Biochemist: The target is a helix-hairpin-helix domain-containing protein from Thiomicrorhabdus: MNKSYDTLQSVPGIGPKISQKLHRLGIHHPQDLCGQDPQNLYDSYQKLVGHPVDRCLLYVFRCAVYYCETAEPEAERLKWWFWKDQRETESNPN

The starting binder is a nanobody, numbered sequentially along its chain: QVQLVETGGGLVQPGGSLRLSCTASGFTGDPVIMTWYRQAPGKQRELVAVIYVIVNRTNYTDSVRGRFTISRDNTKNMVYLQMNSLKPEDTAVYYCNVGENESWGQGTQVTVSS

Here is the predicted structure of the unmutated complex.
């Protein structure tokens, strides 16, 4: 759901605590996530708080950016755990 | 660790201008956020102006919007606050911060009095 006055909490995976983290980075509305690099958001948040942060936050950011950049998002990809790190993929033989 | 040095304060008449500078040292990498705060006697420290680096935006508390301008010099890790149309209500010690550092500098006193 992407209404012009919606809070970040309308974005899948973003509750009050994660919304506040994004506010501290200057992300105040879902449209502010468009064009953002989820890795950079995560790295910047760790820099802001001065310590490592659970990688689940990165997965939520990946999901959130995908949602905000995609006109017809796939339902399965709106689950933040879909965006977990993958083992380095083996080359796909032809 | 991070060390913050604020300069540029002073005594000025209402309607006057001052430019505050903040030098940050001991900071690693590019900052995420740069801020100016102030603390008037008997009051809590309050946010005045902020740069959100990631989205390249500035914001201000309502009482200073249109009168104060925050800026930075990326090459020198310096943050500035241009203060115009100063009012007695702006009298305070001004502090900068880079990131959300828990250590504060000495601050710089701004006194606006006729």
């Amino acid at each position: 759901m992407n209404k012009s006055y919606d809070t970040l909490q309308s974005v899948p995976g973003i509750g009050p605590k994660i919304s506040q983290k994004l506010h501290r980075l200057g992300i105040h509305h879902p449209q502010d996530l468009c064009g953002q690099d989820p890795q950079n958001l995560y790295d910047s948040y760790q820099k802001l708080v001065g310590h490592p942060v659970d990688r689940c936050l990165l997965y939520v950011f990946r999901c959130a950016v995908y949602y905000c950049e995609t006109a017809e998002p796939e339902a399965e990809r709106l689950k933040w755990w879909f965006w977990k790190d993958q083992r380095e993929t083996e080359s796909n033989p032809n | 660790q991070v060390q913050l040095v604020e300069t540029g304060g002073g005594l000025v008449q209402p309607g006057g201008s001052l430019r505050l500078s903040c030098t940050a040292s001991g900071f690693t990498g590019d900052p995420v956020i740069m801020t100016w705060y102030r603390q008037a006697p008997g009051k809590q420290r309050e946010l005045v102006a902020v740069i959100y680096v990631i989205v390249n935006r500035t914001n201000y508390t309502d009482s200073v919007r249109g009168r104060f301008t925050i800026s930075r010099d990326n090459t020198k890790n310096m943050v500035y606050l241009q203060m115009n149309s100063l009012k007695p209500e702006d009298t305070a010690v001004y502090y900068c911060n880079v990131g959300e550092n828990e250590s504060w500098g000495q601050g710089t006193q701004v006194t606006v009095s006729s």

Structural biologist: Structures and outcomes alike are computed rather than measured, each effect coming from a comparison of how the modelled interfaces are rated.

Biochemist: What does Ile33Val + Arg57Lys do to the nanobody?

Structural biologist: Ile33, in CDR1, grazes the target's Arg24 and Leu48; Arg57, in CDR2, forms a salt bridge with its Asp32. The mutant is predicted to bind better and becomes the parent sequence. Lys57 keeps the bridge and hydrogen-bonds to the target's Gly26 backbone, Val33 brushes Leu48, and the binder's Tyr52 gains contact with Arg24. Lysine may fit that loop more neatly, though either replacement could be responsible.

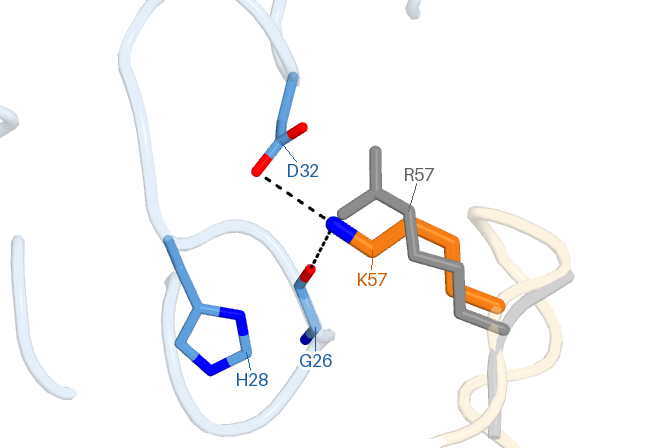
Arg57Lys near the target's Gly26, His28 and Asp32, with the old side chain gray, the new orange and target residues blue. Here and below, any dashes link polar atoms that lie close in one sampled model; the description keeps to bonds found in a majority of the models.

Biochemist: And Tyr52Glu + Lys57Arg?

Structural biologist: Tyr52, in CDR2, lies across the target's Arg24, Leu25, Gly26 and His28, while Lys57 holds Gly26 and Asp32. Predicted binding is far weaker, with no reliable pose. Arginine was accommodated in the starting design, so suspicion falls on swapping a broad ring for a carboxylate.

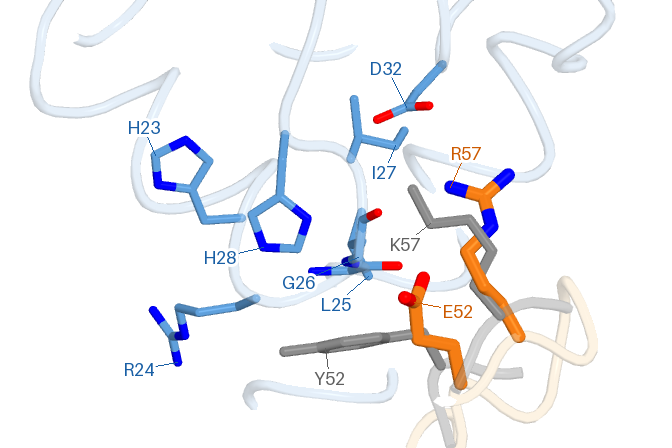
Tyr52Glu + Lys57Arg, overlaid on the parent's pose, near target residues Arg24 to His28 and Asp32.

Biochemist: How about Val32Arg + Val55Thr?

Structural biologist: The binder's Val32, in CDR1, rests against the target's helical Ser44 and Lys47; Val55, in CDR2, meets its loop at Gly26 and Ile27. This mutant scores far below the parent sequence and cannot be placed confidently. Arginine may repel Lys47, and threonine makes a nonpolar contact more polar.

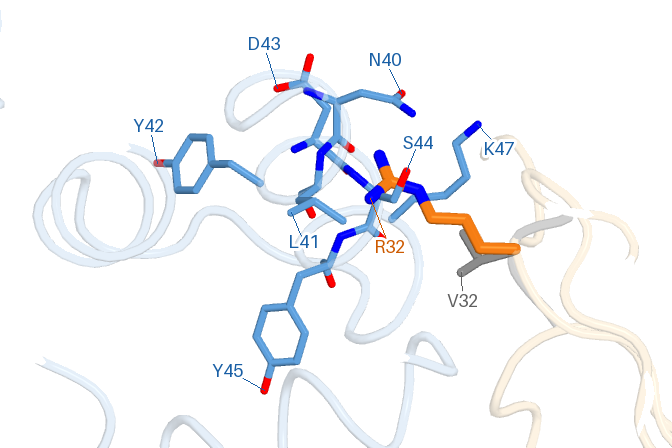
Val32Arg, overlaid on the parent's pose, near the target's Ser44 and Lys47.

Biochemist: What happens with Val32Ser + Tyr52Met?

Structural biologist: Val32 touches the target's Ser44 and Lys47, and Tyr52 spans its Arg24 to Gly26 and His28. The pair is predicted to destabilize the complex greatly, leaving the pose uncertain. Serine offers less nonpolar surface, and flexible methionine probably cannot imitate a flat ring.

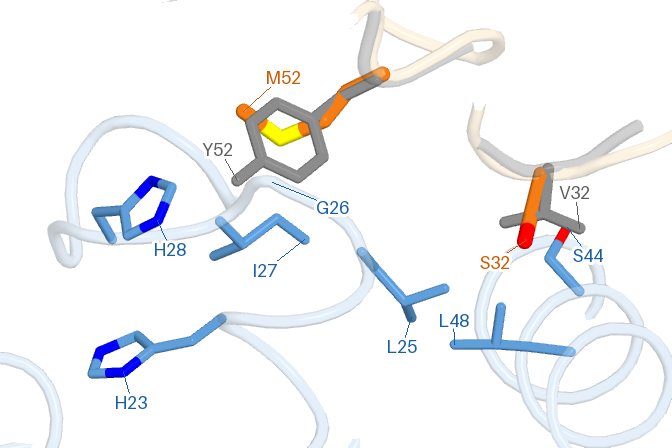
Tyr52Met + Val32Ser, overlaid on the parent's pose, near the target's Leu25, His28 and Ser44.

Biochemist: And Gly29Trp + Lys57Gln?

Structural biologist: Gly29, in CDR1, skims the target's Lys47; Lys57 bonds to its Gly26 and Asp32. The mutant is far inferior by the score. Neither new residue keeps a steady contact, and the binder's Asp30 trades its backbone hydrogen bond with Lys47 for a salt bridge. Losing the charge opposite Asp32 is a plausible cause, though tryptophan could also disturb CDR1.

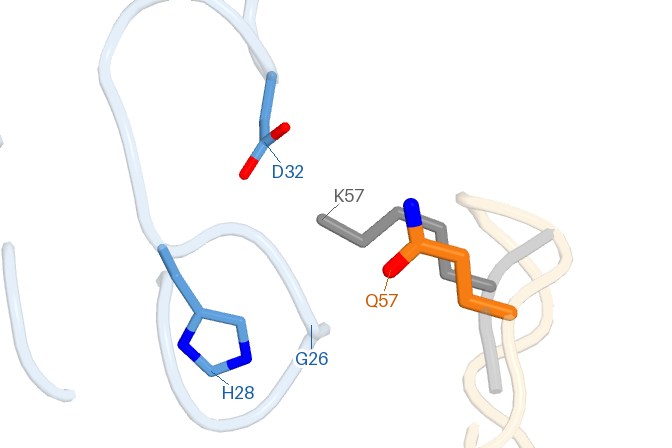
Lys57Gln near the target's Gly26, His28 and Asp32.

Biochemist: What about Val33Leu + Ile54Val?

Structural biologist: Val33 brushes the target's Leu48, and Ile54, in CDR2, leans on its Ser44. Predicted binding is about the same, so the parent sequence stays. Leu33 meets Leu48 more fully, while Val54 only grazes Ser44 and nearby residues. A small gain may offset a small loss.

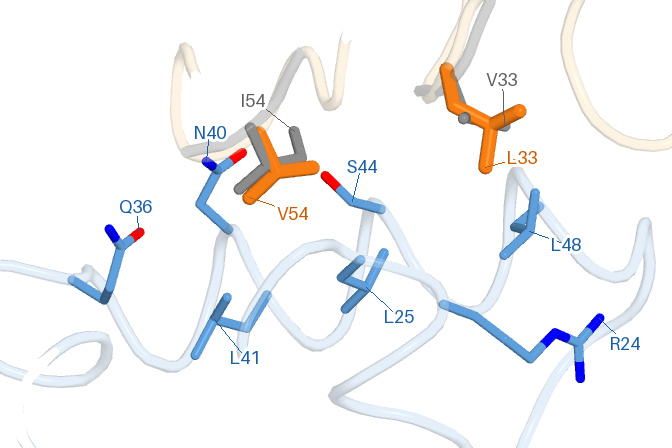
Ile54Val + Val33Leu near the target's Leu41, Ser44 and Leu48.

Biochemist: How does Val32Phe + Val55Asp fare?

Structural biologist: These valines cover the target's Ser44 and Lys47, and its Gly26 and Ile27, respectively. The mutant is predicted to bind far worse, without a dependable pose. Phenylalanine may crowd the helix, and aspartate would press a charge against Ile27.

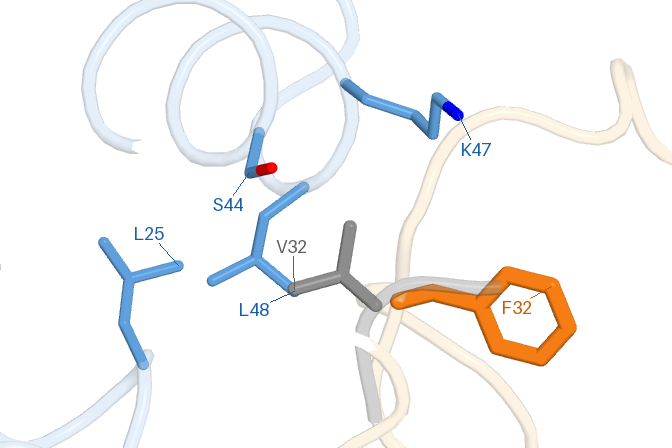
Val32Phe, overlaid on the parent's pose, near the target's Ser44, Lys47 and Leu48.

Biochemist: And Asp30Gln + Val55Ala?

Structural biologist: Asp30, in CDR1, makes a backbone hydrogen bond with the target's Lys47; Val55 contacts its Gly26 and Ile27. The result scores far below the parent sequence. Gln30 merely brushes Lys47, and Ala55 keeps Gly26 but loses Ile27. The binder's Phe27 now meets Lys47 and its Lys57 hydrogen-bonds to His28, apparently without making up the loss.

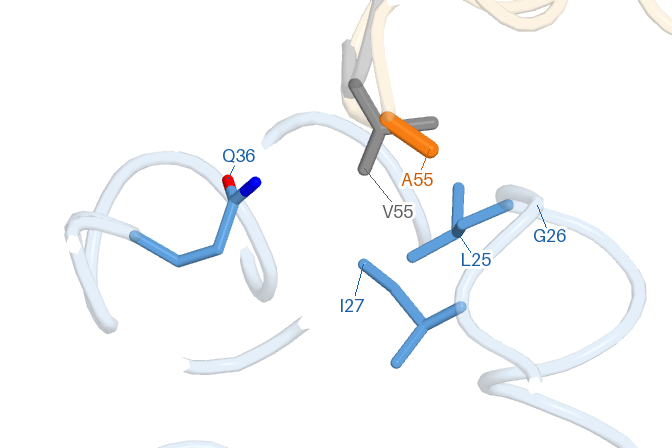
Val55Ala near the target's Gly26 and Ile27.

Biochemist: What of Val32Met + Gly99Arg?

Structural biologist: Val32 sits against the target's Ser44 and Lys47, and Gly99, in CDR3, grazes its Leu48. Predicted binding is much weaker, and no pose is trustworthy. Methionine may be too long, and arginine adds positive charge near the target's Arg24 and Lys47.

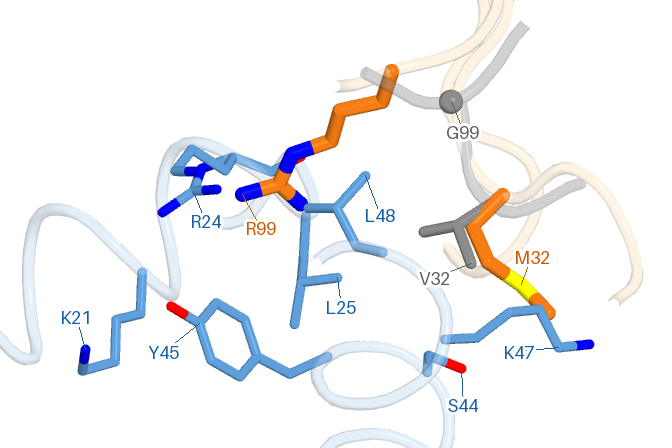
Val32Met + Gly99Arg, overlaid on the parent's pose, near the target's Arg24, Lys47 and Leu48.

Biochemist: And Asp30Trp + Ile54Phe?

Structural biologist: Asp30 has its backbone bond with the target's Lys47, and Ile54 touches Ser44. Together the replacements are predicted to destabilize the complex severely, and its arrangement is unresolved. Large rings may not fit along this helix.

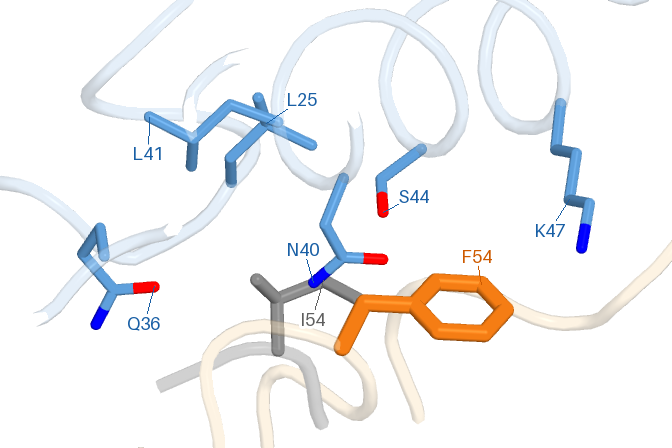
Ile54Phe near the target's Asn40, Leu41 and Ser44.

Biochemist: What does Tyr52Leu + Val55Tyr give?

Structural biologist: Between them, Tyr52 and Val55 cover the target from Arg24 to His28. By the score, the mutant is far inferior, and it lacks a convincing pose. Moving the ring probably leaves too little surface at 52 and too much bulk at 55.

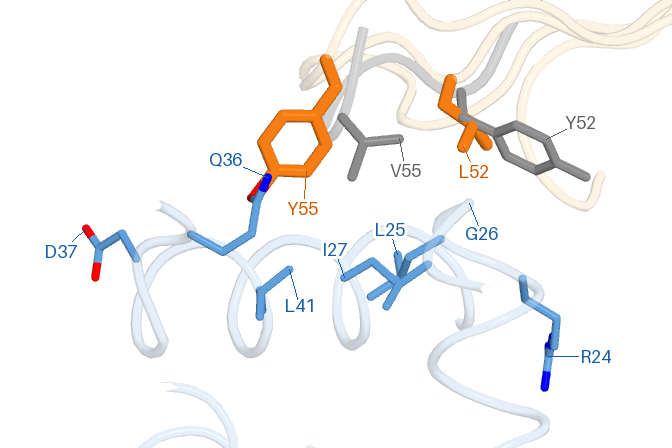
Val55Tyr + Tyr52Leu, overlaid on the parent's pose, near target residues Arg24 to Ile27.

Biochemist: How about Tyr52Phe + Ile54Pro?

Structural biologist: Tyr52 lies over the target's Arg24 to Gly26 and His28; Ile54 meets Ser44. This one is predicted to bind much worse, with its placement uncertain. Phenylalanine removes only a hydroxyl, whereas proline may distort CDR2, so the hydroxyl's importance remains open.

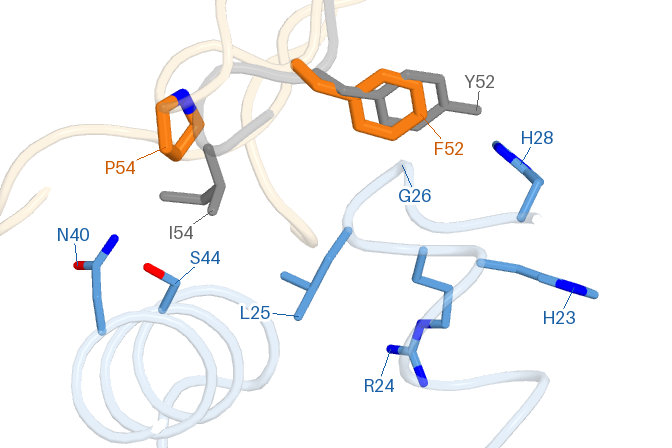
Tyr52Phe + Ile54Pro, overlaid on the parent's pose, near the target's Gly26, His28 and Ser44.

Biochemist: And Val32Gln + Glu100Leu?

Structural biologist: Val32 contacts the target's Ser44 and Lys47. Glu100, in CDR3, forms a salt bridge with its Arg24 and rests against Leu48. The mutant scores far lower, with no credible pose. Leucine cannot make that bridge, and glutamine may suit valine's site poorly.

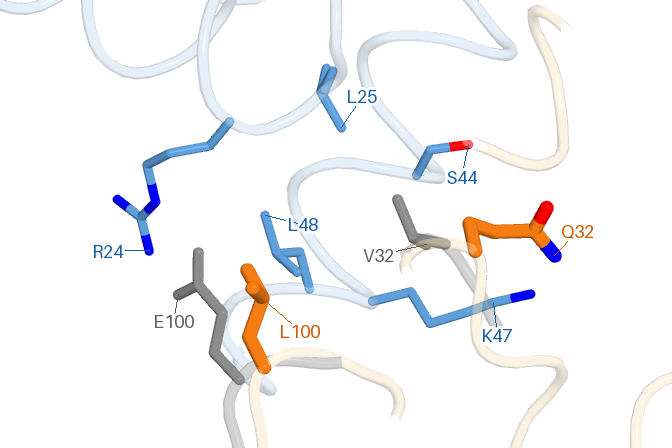
Val32Gln + Glu100Leu, overlaid on the parent's pose, near the target's Arg24, Ser44 and Leu48.

Biochemist: What happens with Val33Thr + Gly99Asn?

Structural biologist: Both old residues only skim the target's Leu48. Predicted binding is stronger, and this becomes the parent sequence. Thr33 lightly touches Arg24 and Leu48, and Asn99 brushes Lys47 and Leu48. Small polar groups may suit this charged rim, but such faint contacts do not really explain the gain.

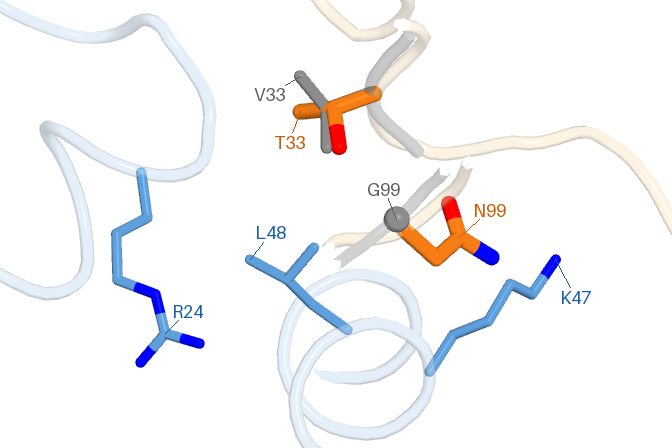
Gly99Asn + Val33Thr near the target's Arg24, Lys47 and Leu48.

Biochemist: And Ile54Val + Thr58Ile?

Structural biologist: Ile54 leans on the target's Ser44; Thr58, in CDR2, has no lasting contact. The mutant scores level with the parent sequence, which is kept. Val54 again grazes Ser44 and its surroundings, Ile58 makes no steady contact, and the binder's Asp30 switches to a salt bridge with Lys47. Position 54 seems to tolerate a slightly smaller branched residue.

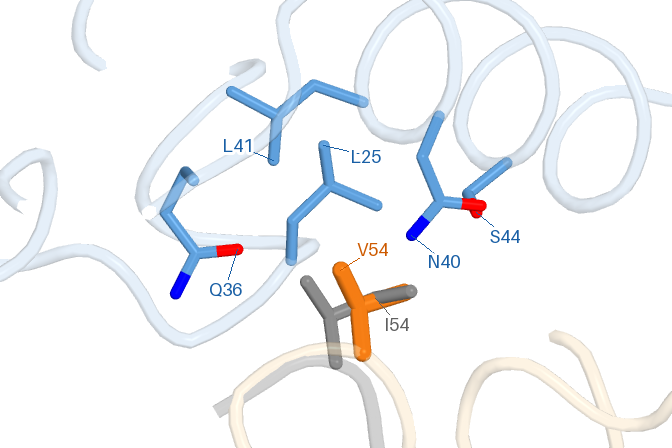
Ile54Val near the target's Leu25, Leu41 and Ser44.

Biochemist: What about Val32Thr + Tyr52His?

Structural biologist: Val32 now touches the target's Leu48 as well as Ser44 and Lys47; Tyr52 spans Arg24 to Gly26 and His28. Predicted binding is far weaker. Thr32 hydrogen-bonds to the Ser44 backbone and keeps Leu48, while His52 keeps Leu25 and Gly26, bonding to the latter's backbone. However, their contacts with Lys47, Arg24 and His28 fade, as does Asp30's backbone bond. New hydrogen bonds apparently cannot repay the lost coverage.

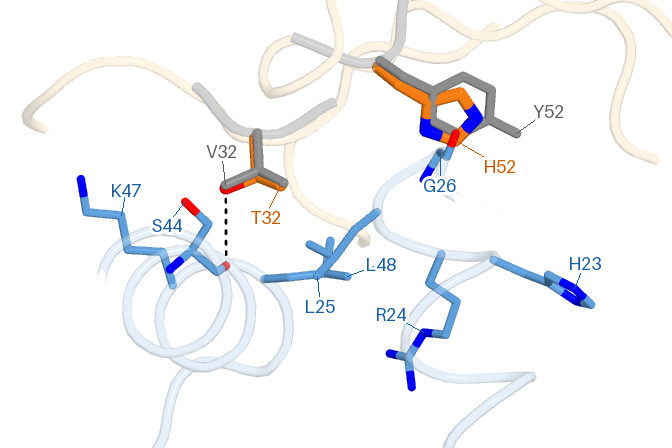
Tyr52His + Val32Thr near the target's Leu25, Gly26, Ser44 and Leu48.

Biochemist: And Val32Thr + Asn99Glu?

Structural biologist: Val32 nestles among the target's Ser44, Lys47 and Leu48, and Asn99 brushes the latter pair. The mutant is predicted to bind far worse, with no reliable pose. Threonine recurs in a poor result, suggesting that position 32 prefers a nonpolar residue, though glutamate may contribute.

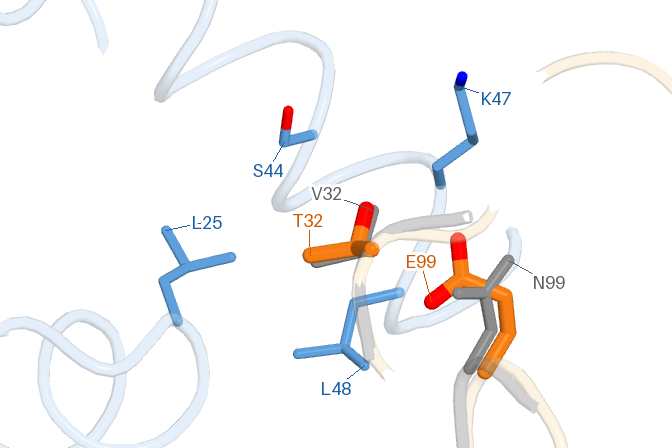
Val32Thr + Asn99Glu, overlaid on the parent's pose, near the target's Ser44, Lys47 and Leu48.

Biochemist: Which design comes out best overall?

Structural biologist: The one carrying Ile33Thr + Arg57Lys + Gly99Asn, which has a confidently modelled interface and is predicted to bind far better than the start: QVQLVETGGGLVQPGGSLRLSCTASGFTGDPVTMTWYRQAPGKQRELVAVIYVIVNKTNYTDSVRGRFTISRDNTKNMVYLQMNSLKPEDTAVYYCNVNENESWGQGTQVTVSS

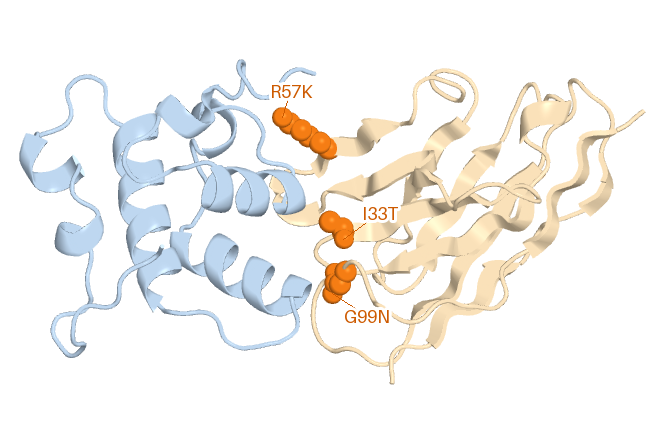
The whole final complex, target pale blue and binder pale orange, with side chains that differ from the start as orange spheres.

Biochemist: So what does this target want from a binder?

Structural biologist: The predictions favor a broad tyrosine ring at binder position 52, across the target's Arg24 to His28 stretch, and compact, branched, nonpolar residues around it: Val32 against Ser44, Lys47 and Leu48, Val55 against Gly26 and Ile27, and isoleucine or valine at 54 against Ser44. They favor complementary charges too, with the binder's Lys57 facing the target's Asp32 and Glu100 facing Arg24, plus Asp30 beside Lys47. At the rim, position 33 is fairly tolerant, and threonine there does well alongside Asn99.

The predictions argue against enlarging, shrinking or adding polarity to the valines at 32 and 55, replacing Tyr52, putting a ring or proline at 54, and removing the paired charges. Since the replacements all come in pairs, these preferences for individual positions remain inferences.